Nanobody variants against a HEPN domain-containing protein

The target is a HEPN domain-containing protein from Thermoplasmata.

Target sequence: MVEKKATSYSVEDAIKIADEIMKLGKDKKYNLGAFIHGLIFAQEYAIYSYKVPQQQIAIIKRDCHKYFKNINNQKKP

Starting nanobody, numbered sequentially along the chain: QVQLVESGGGLVQPRGSLRLSCAASGFTSSIFSMSWYRQAPGKEREMVSTIRILSGRKNYSDSVKGRFTISRDNAKNTVYLHMNSLKPEDTAVYYCNADAWDDDPWGQGTQVTVSS

Structure prediction before any mutation:
Amino acid sequence: MVEKKATSYSVEDAIKIADEIMKLGKDKKYNLGAFIHGLIFAQEYAIYSYKVPQQQIAIIKRDCHKYFKNINNQKKP
Amino acid sequence: QVQLVESGGGLVQPRGSLRLSCAASGFTSSIFSMSWYRQAPGKEREMVSTIRILSGRKNYSDSVKGRFTISRDNAKNTVYLHMNSLKPEDTAVYYCNADAWDDDPWGQGTQVTVSS
Repeated sequence: MVEKKATSYSVEDAIKIADEIMKLGKDKKYNLGAFIHGLIFAQEYAIYSYKVPQQQIAIIKRDCHKYFKNINNQKKP
Repeated sequence: QVQLVESGGGLVQPRGSLRLSCAASGFTSSIFSMSWYRQAPGKEREMVSTIRILSGRKNYSDSVKGRFTISRDNAKNTVYLHMNSLKPEDTAVYYCNADAWDDDPWGQGTQVTVSS
């Protein structure tokens, strides 16, 4: 049995967190531009503070883009 | 702006089934959830079901849980409400609603009548 460590999580865990963050922003009635800017600040702060490797960031971005294509099915050749 | 158009309402016998559709158009990439509400004569509009676009998480009111299913077509901006085991108390106008950042559009509604 493999014990789940603090840095081990599923993509589904991250998606749930992202979904709740979007709901929070809407419920708080934040200006959309300010909300997006604040999200990017928070992201950059976390990357800087926890020294997230560039390779891990690239993998996360690929996971996001792959998932977004699935839920929208908008890009076709 | 987002526009919503419901369809699929009608007259159905008790214990029958019906599928409602809600097609979204316009700036649909801004939508992060879609919901079904209903309003019977003399009553307040109540939530029936919702689906979160990003997570796919679905919620149901207690009155329809187990009988109704919400689903989304991955290739289209269309949400369905599959209604089974219909009861006379399900008679209402059903409305589609979307949550977008600055826009919470409603459809015009589609009538569902379950006759005894």

All structures and binding effects described here come from computation, and none has been measured.

1. The first variant changes the binder's D to Y at position 104, in CDR3, and is predicted to bind more weakly than the starting design. D104 forms a salt bridge with target K26, which a neutral tyrosine cannot replace. The variant has no reliable modelled placement, so the lost charge pairing is only a likely cause. The starting design remains the reference, the best design so far.

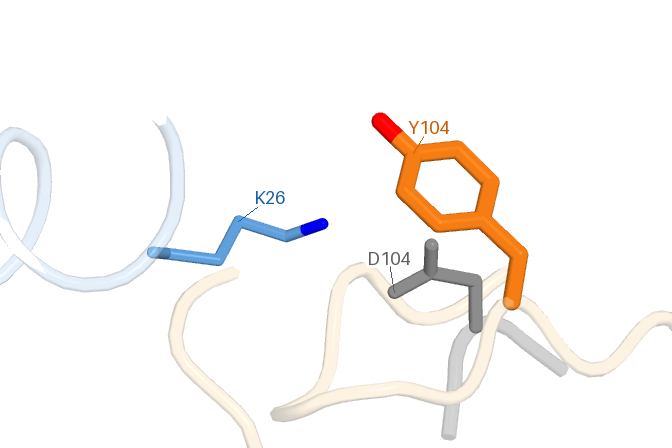
D to Y at position 104 beside target K26, with the old side chain in gray, the new one in orange and target residues in blue. These views use one predicted model apiece and draw its polar contacts as dashes; the text counts only contacts that most of the models share.

2. Changing I to V at position 53 (CDR2) and W to F at position 101 (CDR3) is expected to hurt. I53 only grazes target I71, whereas W101 lies against target M22, G25, K26, Y30, L32 and F35 and hydrogen-bonds to the Y30 backbone. Phenylalanine is smaller and lacks the indole NH, making it the likelier culprit. However, the edits come together and the modelled complex is uncertain. Neither is kept.

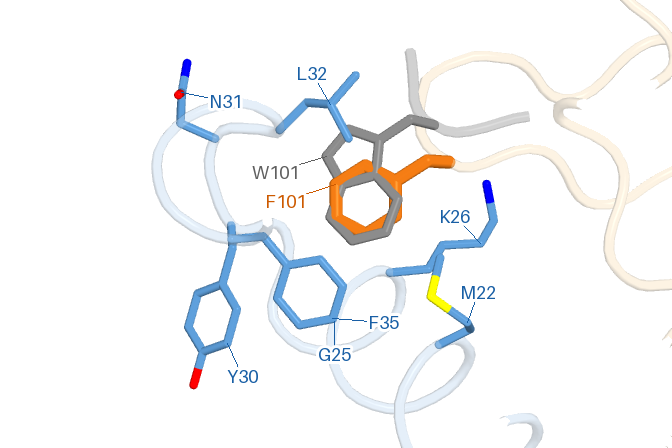
W to F at position 101, with target M22, G25, K26, Y30, L32 and F35.

3. With R to I at position 57 (CDR2) and A to E at position 100 (CDR3), the binder is predicted to bind more tightly. R57 forms salt bridges with target D19 and E20; I57 instead rests against target K16, whose long aliphatic stem can suit a nonpolar neighbor. E100 keeps the backbone hydrogen bond that A100 makes to target K26. Elsewhere, binder F32 gains contact with target M22, and binder D99 gains a salt bridge with K26. The credit cannot be divided between the edits, but the R57 salt bridges appear dispensable. This variant becomes the reference.

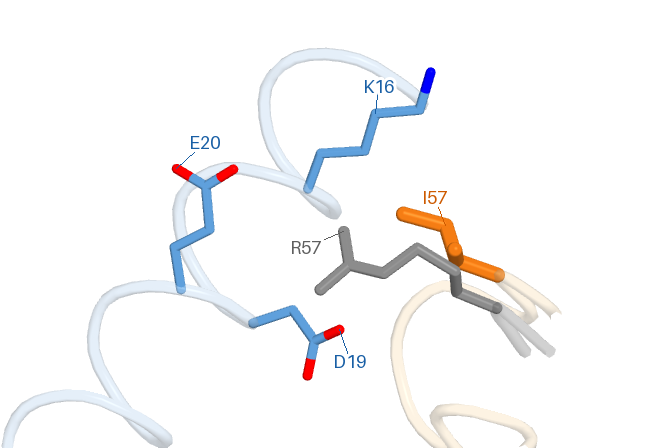
R to I at position 57, with target K16, D19 and E20.

4. This variant combines S to T at position 29 (CDR1) with R to K at position 52 (CDR2). Much weaker binding is predicted. S29 has no lasting contact with the target. R52 lies along target D19 and K23, forming a salt bridge with D19 and a hydrogen bond to its backbone. Lysine keeps the charge but lacks the flat guanidinium group that can donate hydrogen bonds in several directions. That may explain the loss, though no dependable structure confirms it. The reference stands.

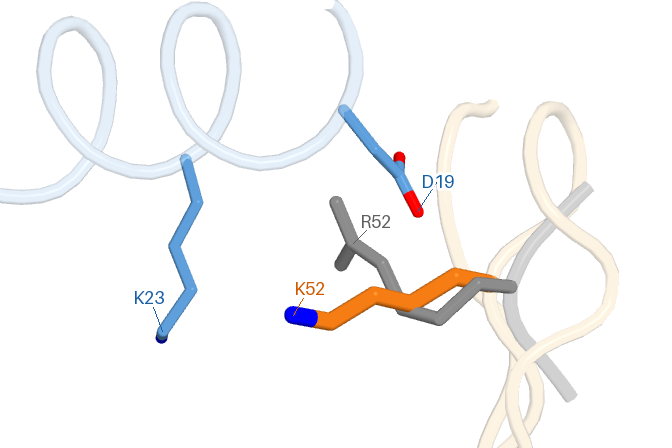
R to K at position 52, with target D19 and K23.

5. The single edit I to L at position 57 leaves predicted binding about the same. Leucine does not hold isoleucine's contact with target K16, and binder F32 loses its contact with target M22. Since these losses cost nothing evident, the K16 contact probably contributes little. The reference keeps I57.

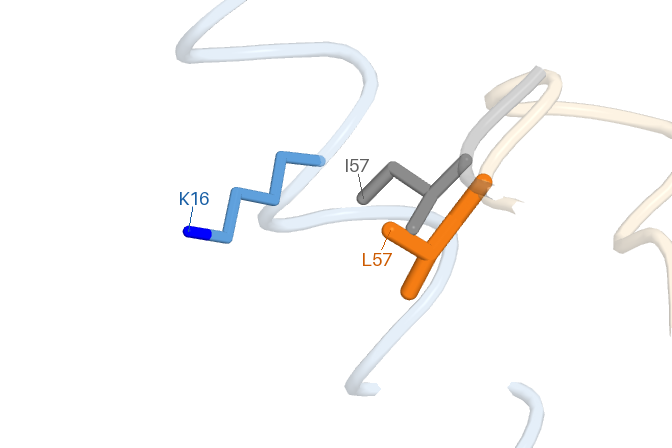
I to L at position 57, next to target K16.

6. Pairing S to Y at position 29 with I to F at position 57 is expected to hurt badly. One aromatic ring replaces a serine with no stable target contact, and the other replaces the isoleucine against target K16. Either could crowd the interface or disturb its own loop. The variant cannot be placed on the target with confidence, so the cause stays open, and both edits are dropped.

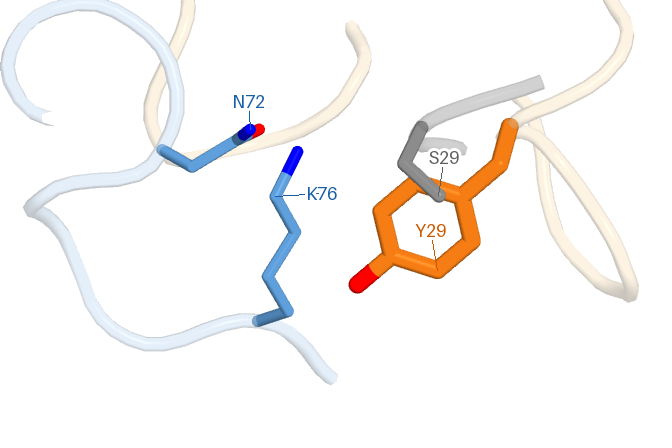
S to Y at position 29, with target N72 and K76.

7. A variant with R to L at position 52 and D to E at position 103 (CDR3) is predicted to bind far more weakly. D103 only brushes target K26, and glutamate preserves its charge. Leucine, by contrast, can supply neither the salt bridge nor the side-chain hydrogen bond that R52 offers target D19. Position 52 is the more plausible cause, although the binding geometry is unresolved. The reference is unchanged.

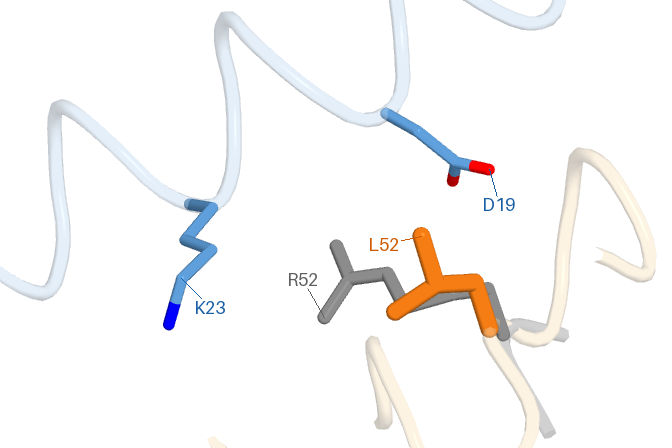
R to L at position 52, with target D19 and K23.

8. On its own, S to W at position 55 (CDR2) is expected to hurt a great deal. The small serine sits against target D19 and hydrogen-bonds to it. Tryptophan removes the hydroxyl and adds a large ring system, which probably does not fit so close to the target helix. No trustworthy complex emerges to show a clash directly. S55 stays.

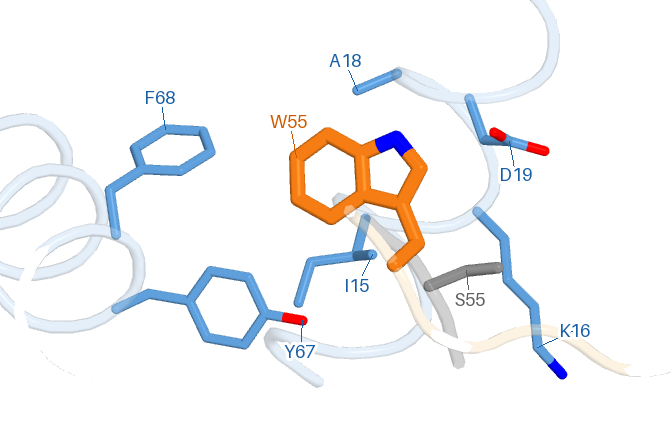
S to W at position 55, with target I15, K16, A18, D19, Y67 and F68.

9. The edits are R to Y at position 52 and E to F at position 100, and the variant is predicted to bind much more weakly. Tyrosine can hydrogen-bond but cannot replace the charge pairing of R52 with target D19. E100 bonds to target K26 through its backbone, which phenylalanine could in principle also do. This points toward position 52, but with the placement uncertain, harm from the ring at 100 cannot be excluded. Neither edit is carried forward.

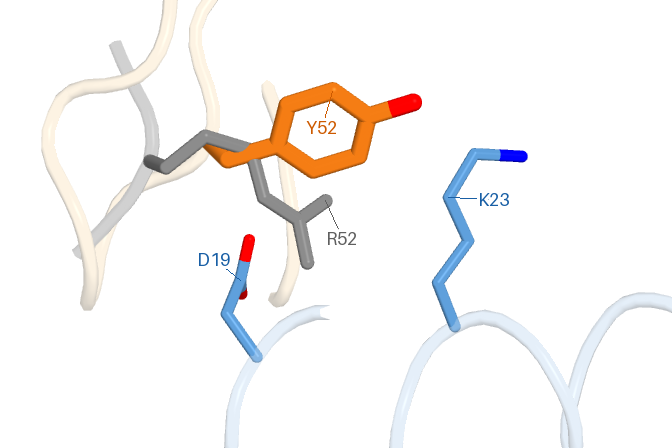
R to Y at position 52, with target D19 and K23.

10. Changing L to I at position 54 (CDR2) and D to N at position 102 (CDR3) gives weaker predicted binding. L54 nestles against target A18, D19, Y67 and F68. I54 keeps the backbone hydrogen bond to Y67, but packs against D19 and M22 and loses the A18 and aromatic packing. N102 gives up the faint contact of D102 with target K26, while binder D103 gains a backbone hydrogen bond to that lysine. Isoleucine branches closer to the backbone and may fit the nonpolar patch less well, though the edit is not isolated. The reference holds.

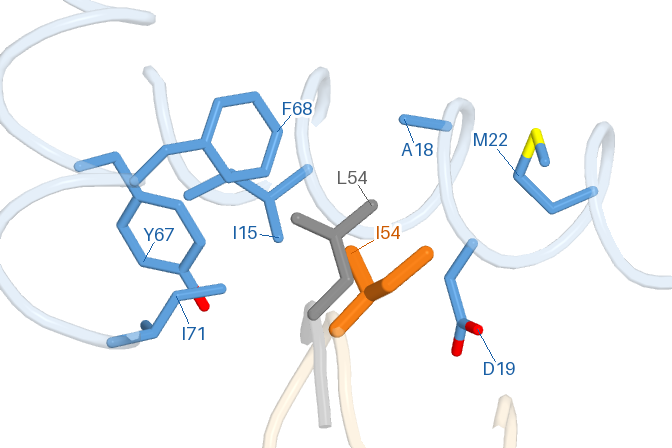
L to I at position 54, with target A18, D19, M22, Y67 and F68.

11. Together, F to Y at position 32 (CDR1) and R to D at position 52 are expected to hurt severely. F32 lies against target M22 and K26, where tyrosine would add a polar hydroxyl. Aspartate at 52 would face target D19 with the same charge, turning attraction into repulsion. The charge reversal is the simpler explanation, but there is no reliable structure to check it against. Both edits are set aside.

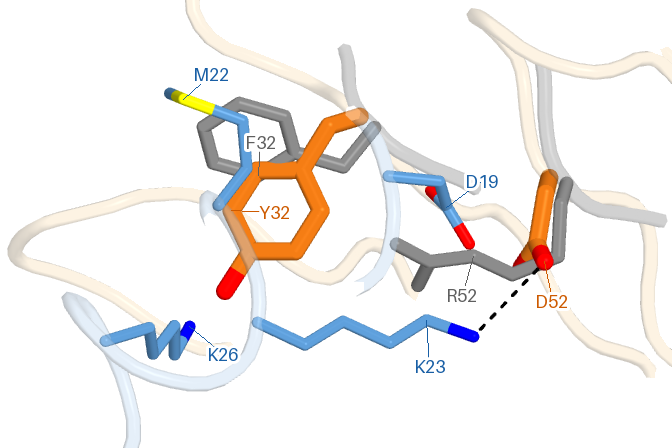
R to D at position 52 and F to Y at position 32, with target D19, M22, K23 and K26.

12. With I to P at position 53 and L to I at position 54, the binder is predicted to bind more weakly. I53 has only marginal contact with target I71, but proline restricts the backbone and could reshape the loop that presents L54 to target A18, Y67 and F68. The new contacts cannot be read with confidence. The result agrees with variant 10 in favoring leucine at 54, again without isolating it. The reference stays as it is.

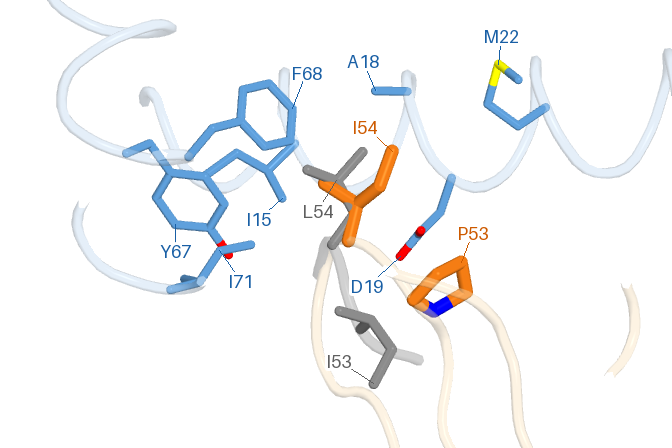
L to I at position 54 and I to P at position 53, with target A18, D19, Y67, F68 and I71.

13. This variant carries S to G at position 29 and R to K at position 52, and the pair is expected to hurt. S29 makes no persistent target contact, while R52 holds target D19, and the variant's placement is doubtful. The loss is smaller than in variant 4, so position 29 may have some influence. Still, both lysine variants fall behind, suggesting that positive charge alone is not enough at 52. The edits are not kept.

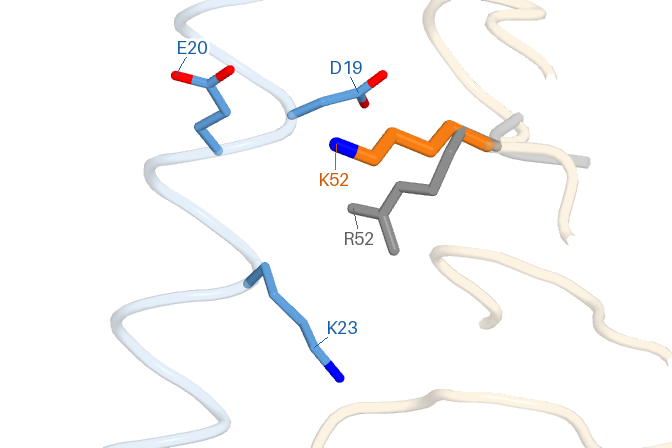
R to K at position 52, with target D19, E20 and K23.

14. A variant with M to I at position 34 (CDR1) and D to E at position 99 (CDR3) is predicted to bind much more tightly. Neither residue at 34 makes steady contact with the target. E99 still lies against target K26, but loses the salt bridge that D99 makes and comes near the like-charged target D27. These contacts do not explain the gain. I34 might settle the binder's own loops, but neither edit is tested alone. Both enter the new reference.

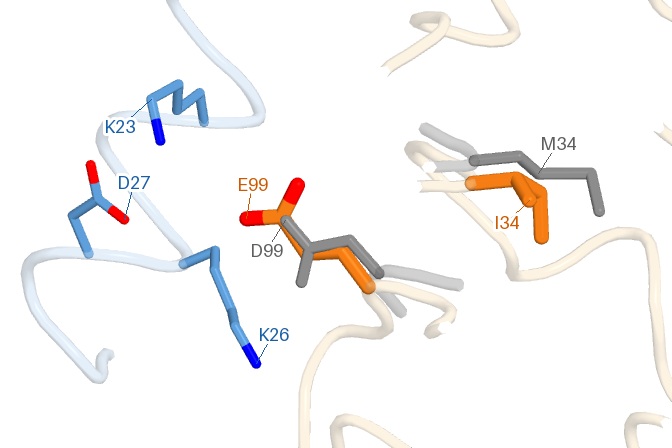
D to E at position 99 and M to I at position 34, with target K23, K26 and D27.

15. Weaker binding is predicted for I to F at position 31 (CDR1) combined with S to G at position 55. Position 31 has no regular target contact before or after. Glycine loses the serine's packing and hydrogen bond with target D19 and instead bonds through its backbone to target Y67. Binder L54 loses its own hydrogen bond to Y67 and its contact with target F68. The serine may therefore help position this loop as well as engage D19, though F31 could share the blame. The reference is retained.

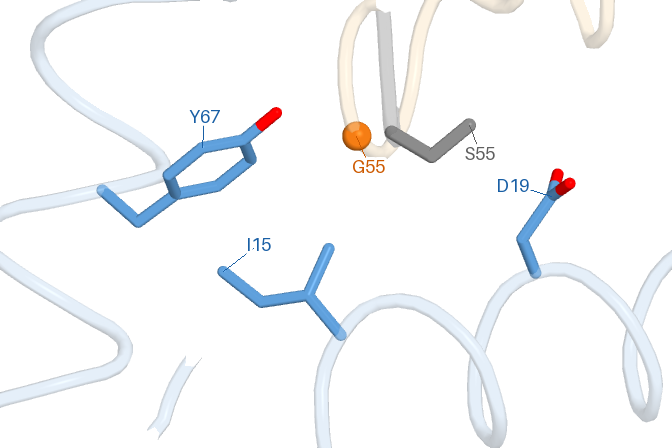
S to G at position 55, with target I15, D19 and Y67.

16. The lone edit F to L at position 32 is expected to help. In the current reference, binder F32 contacts only target M22, whereas leucine reaches both M22 and K26. Binder W101 stops packing against target Y30, yet the balance is favorable. A smaller, more flexible nonpolar side chain seems to fit better between the methionine and the lysine's stem. This variant becomes the reference.

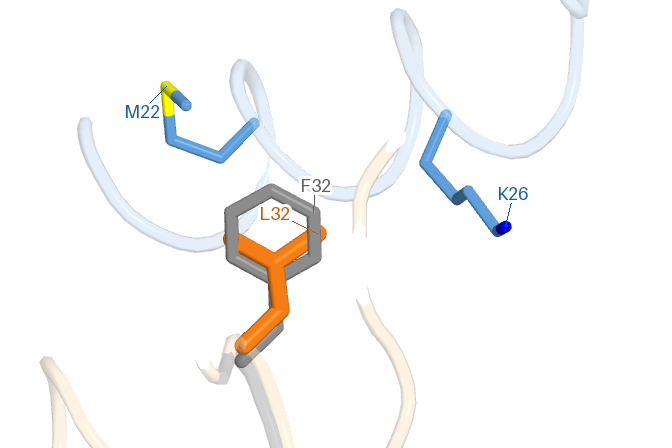
F to L at position 32, with target M22 and K26.

17. Changing E to S at position 99 and E to R at position 100 makes little difference to predicted binding. S99 only skims target K26, but it also removes the like charge near target D27. R100 keeps the backbone hydrogen bond to K26, while binder W101 loses its own. Gains and losses may cancel, or these side chains may matter little; either way, acidic residues do not appear essential here. The reference keeps both glutamates.

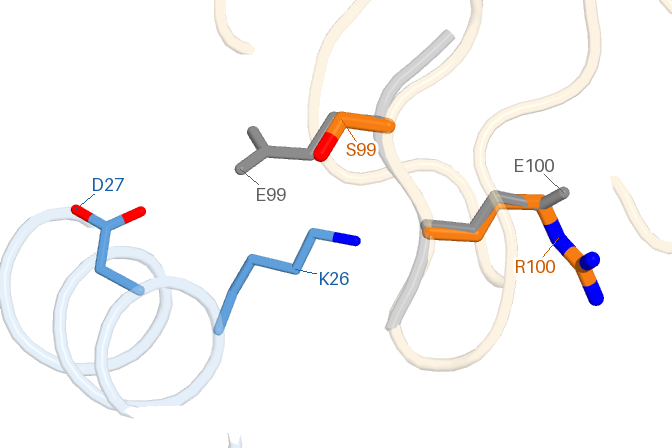
E to S at position 99 and E to R at position 100, with target K26 and D27.

18. With S to E at position 55 as its only edit, the variant is predicted to bind far more weakly. Glutamate touches target K16 and D19, but replaces the serine's hydrogen bond to D19 with a nearby negative charge. Binder I57 also loses its contact with K16. Repulsion and added bulk are the likely causes, and together with the tryptophan and glycine variants this suggests a site suited to a small hydrogen-bond donor. The edit is dropped.

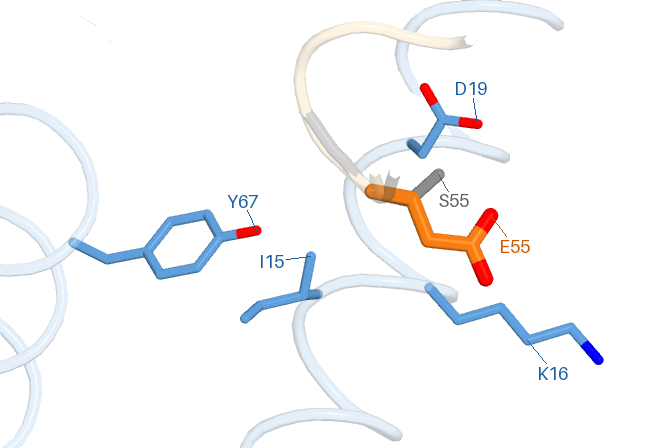
S to E at position 55, with target I15, K16, D19 and Y67.

The best design overall is variant 16. It carries F to L at position 32, M to I at position 34, R to I at position 57, D to E at position 99 and A to E at position 100. It is predicted to bind much more tightly than the starting design, with a confidently modelled interface.

Final sequence: QVQLVESGGGLVQPRGSLRLSCAASGFTSSILSISWYRQAPGKEREMVSTIRILSGIKNYSDSVKGRFTISRDNAKNTVYLHMNSLKPEDTAVYYCNAEEWDDDPWGQGTQVTVSS

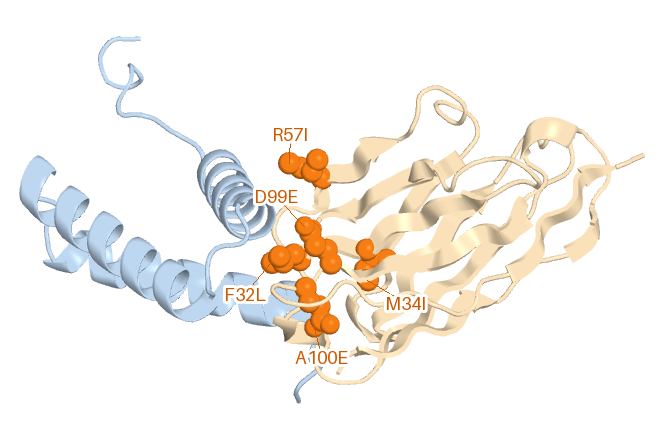
The whole final complex, with the target in pale blue, the binder in pale orange and the side chains that differ from the start as orange spheres.

The predictions favor a binder that engages target D19 and K26 along with the nonpolar surfaces beside them. At D19, they favor arginine at binder position 52 for the salt bridge and serine at 55 for a close hydrogen bond. Leucine at 54 covers target A18, Y67 and F68. Around K26, they favor leucine at binder position 32, which also reaches target M22, and aspartate at 104 for charge pairing. Tryptophan at 101 spans target G25, K26, L32 and F35 and bonds to the Y30 backbone. The support for R52, L54 and W101 comes from paired edits and is less direct.

I34 and E99 are favored as a pair, for reasons the contacts leave unclear. Position 57 accepts isoleucine or leucine, and position 100 seems to act mainly through its backbone. Binder framework residues R72, N74 and A75 also meet the target at I71 and N73, but are untested. The predictions argue against replacing R52, even with lysine, against bulk or negative charge at 55 beside target D19, and against trading D104 for tyrosine. More tentatively, they disfavor isoleucine at 54, glycine at 55 and a smaller ring at 101.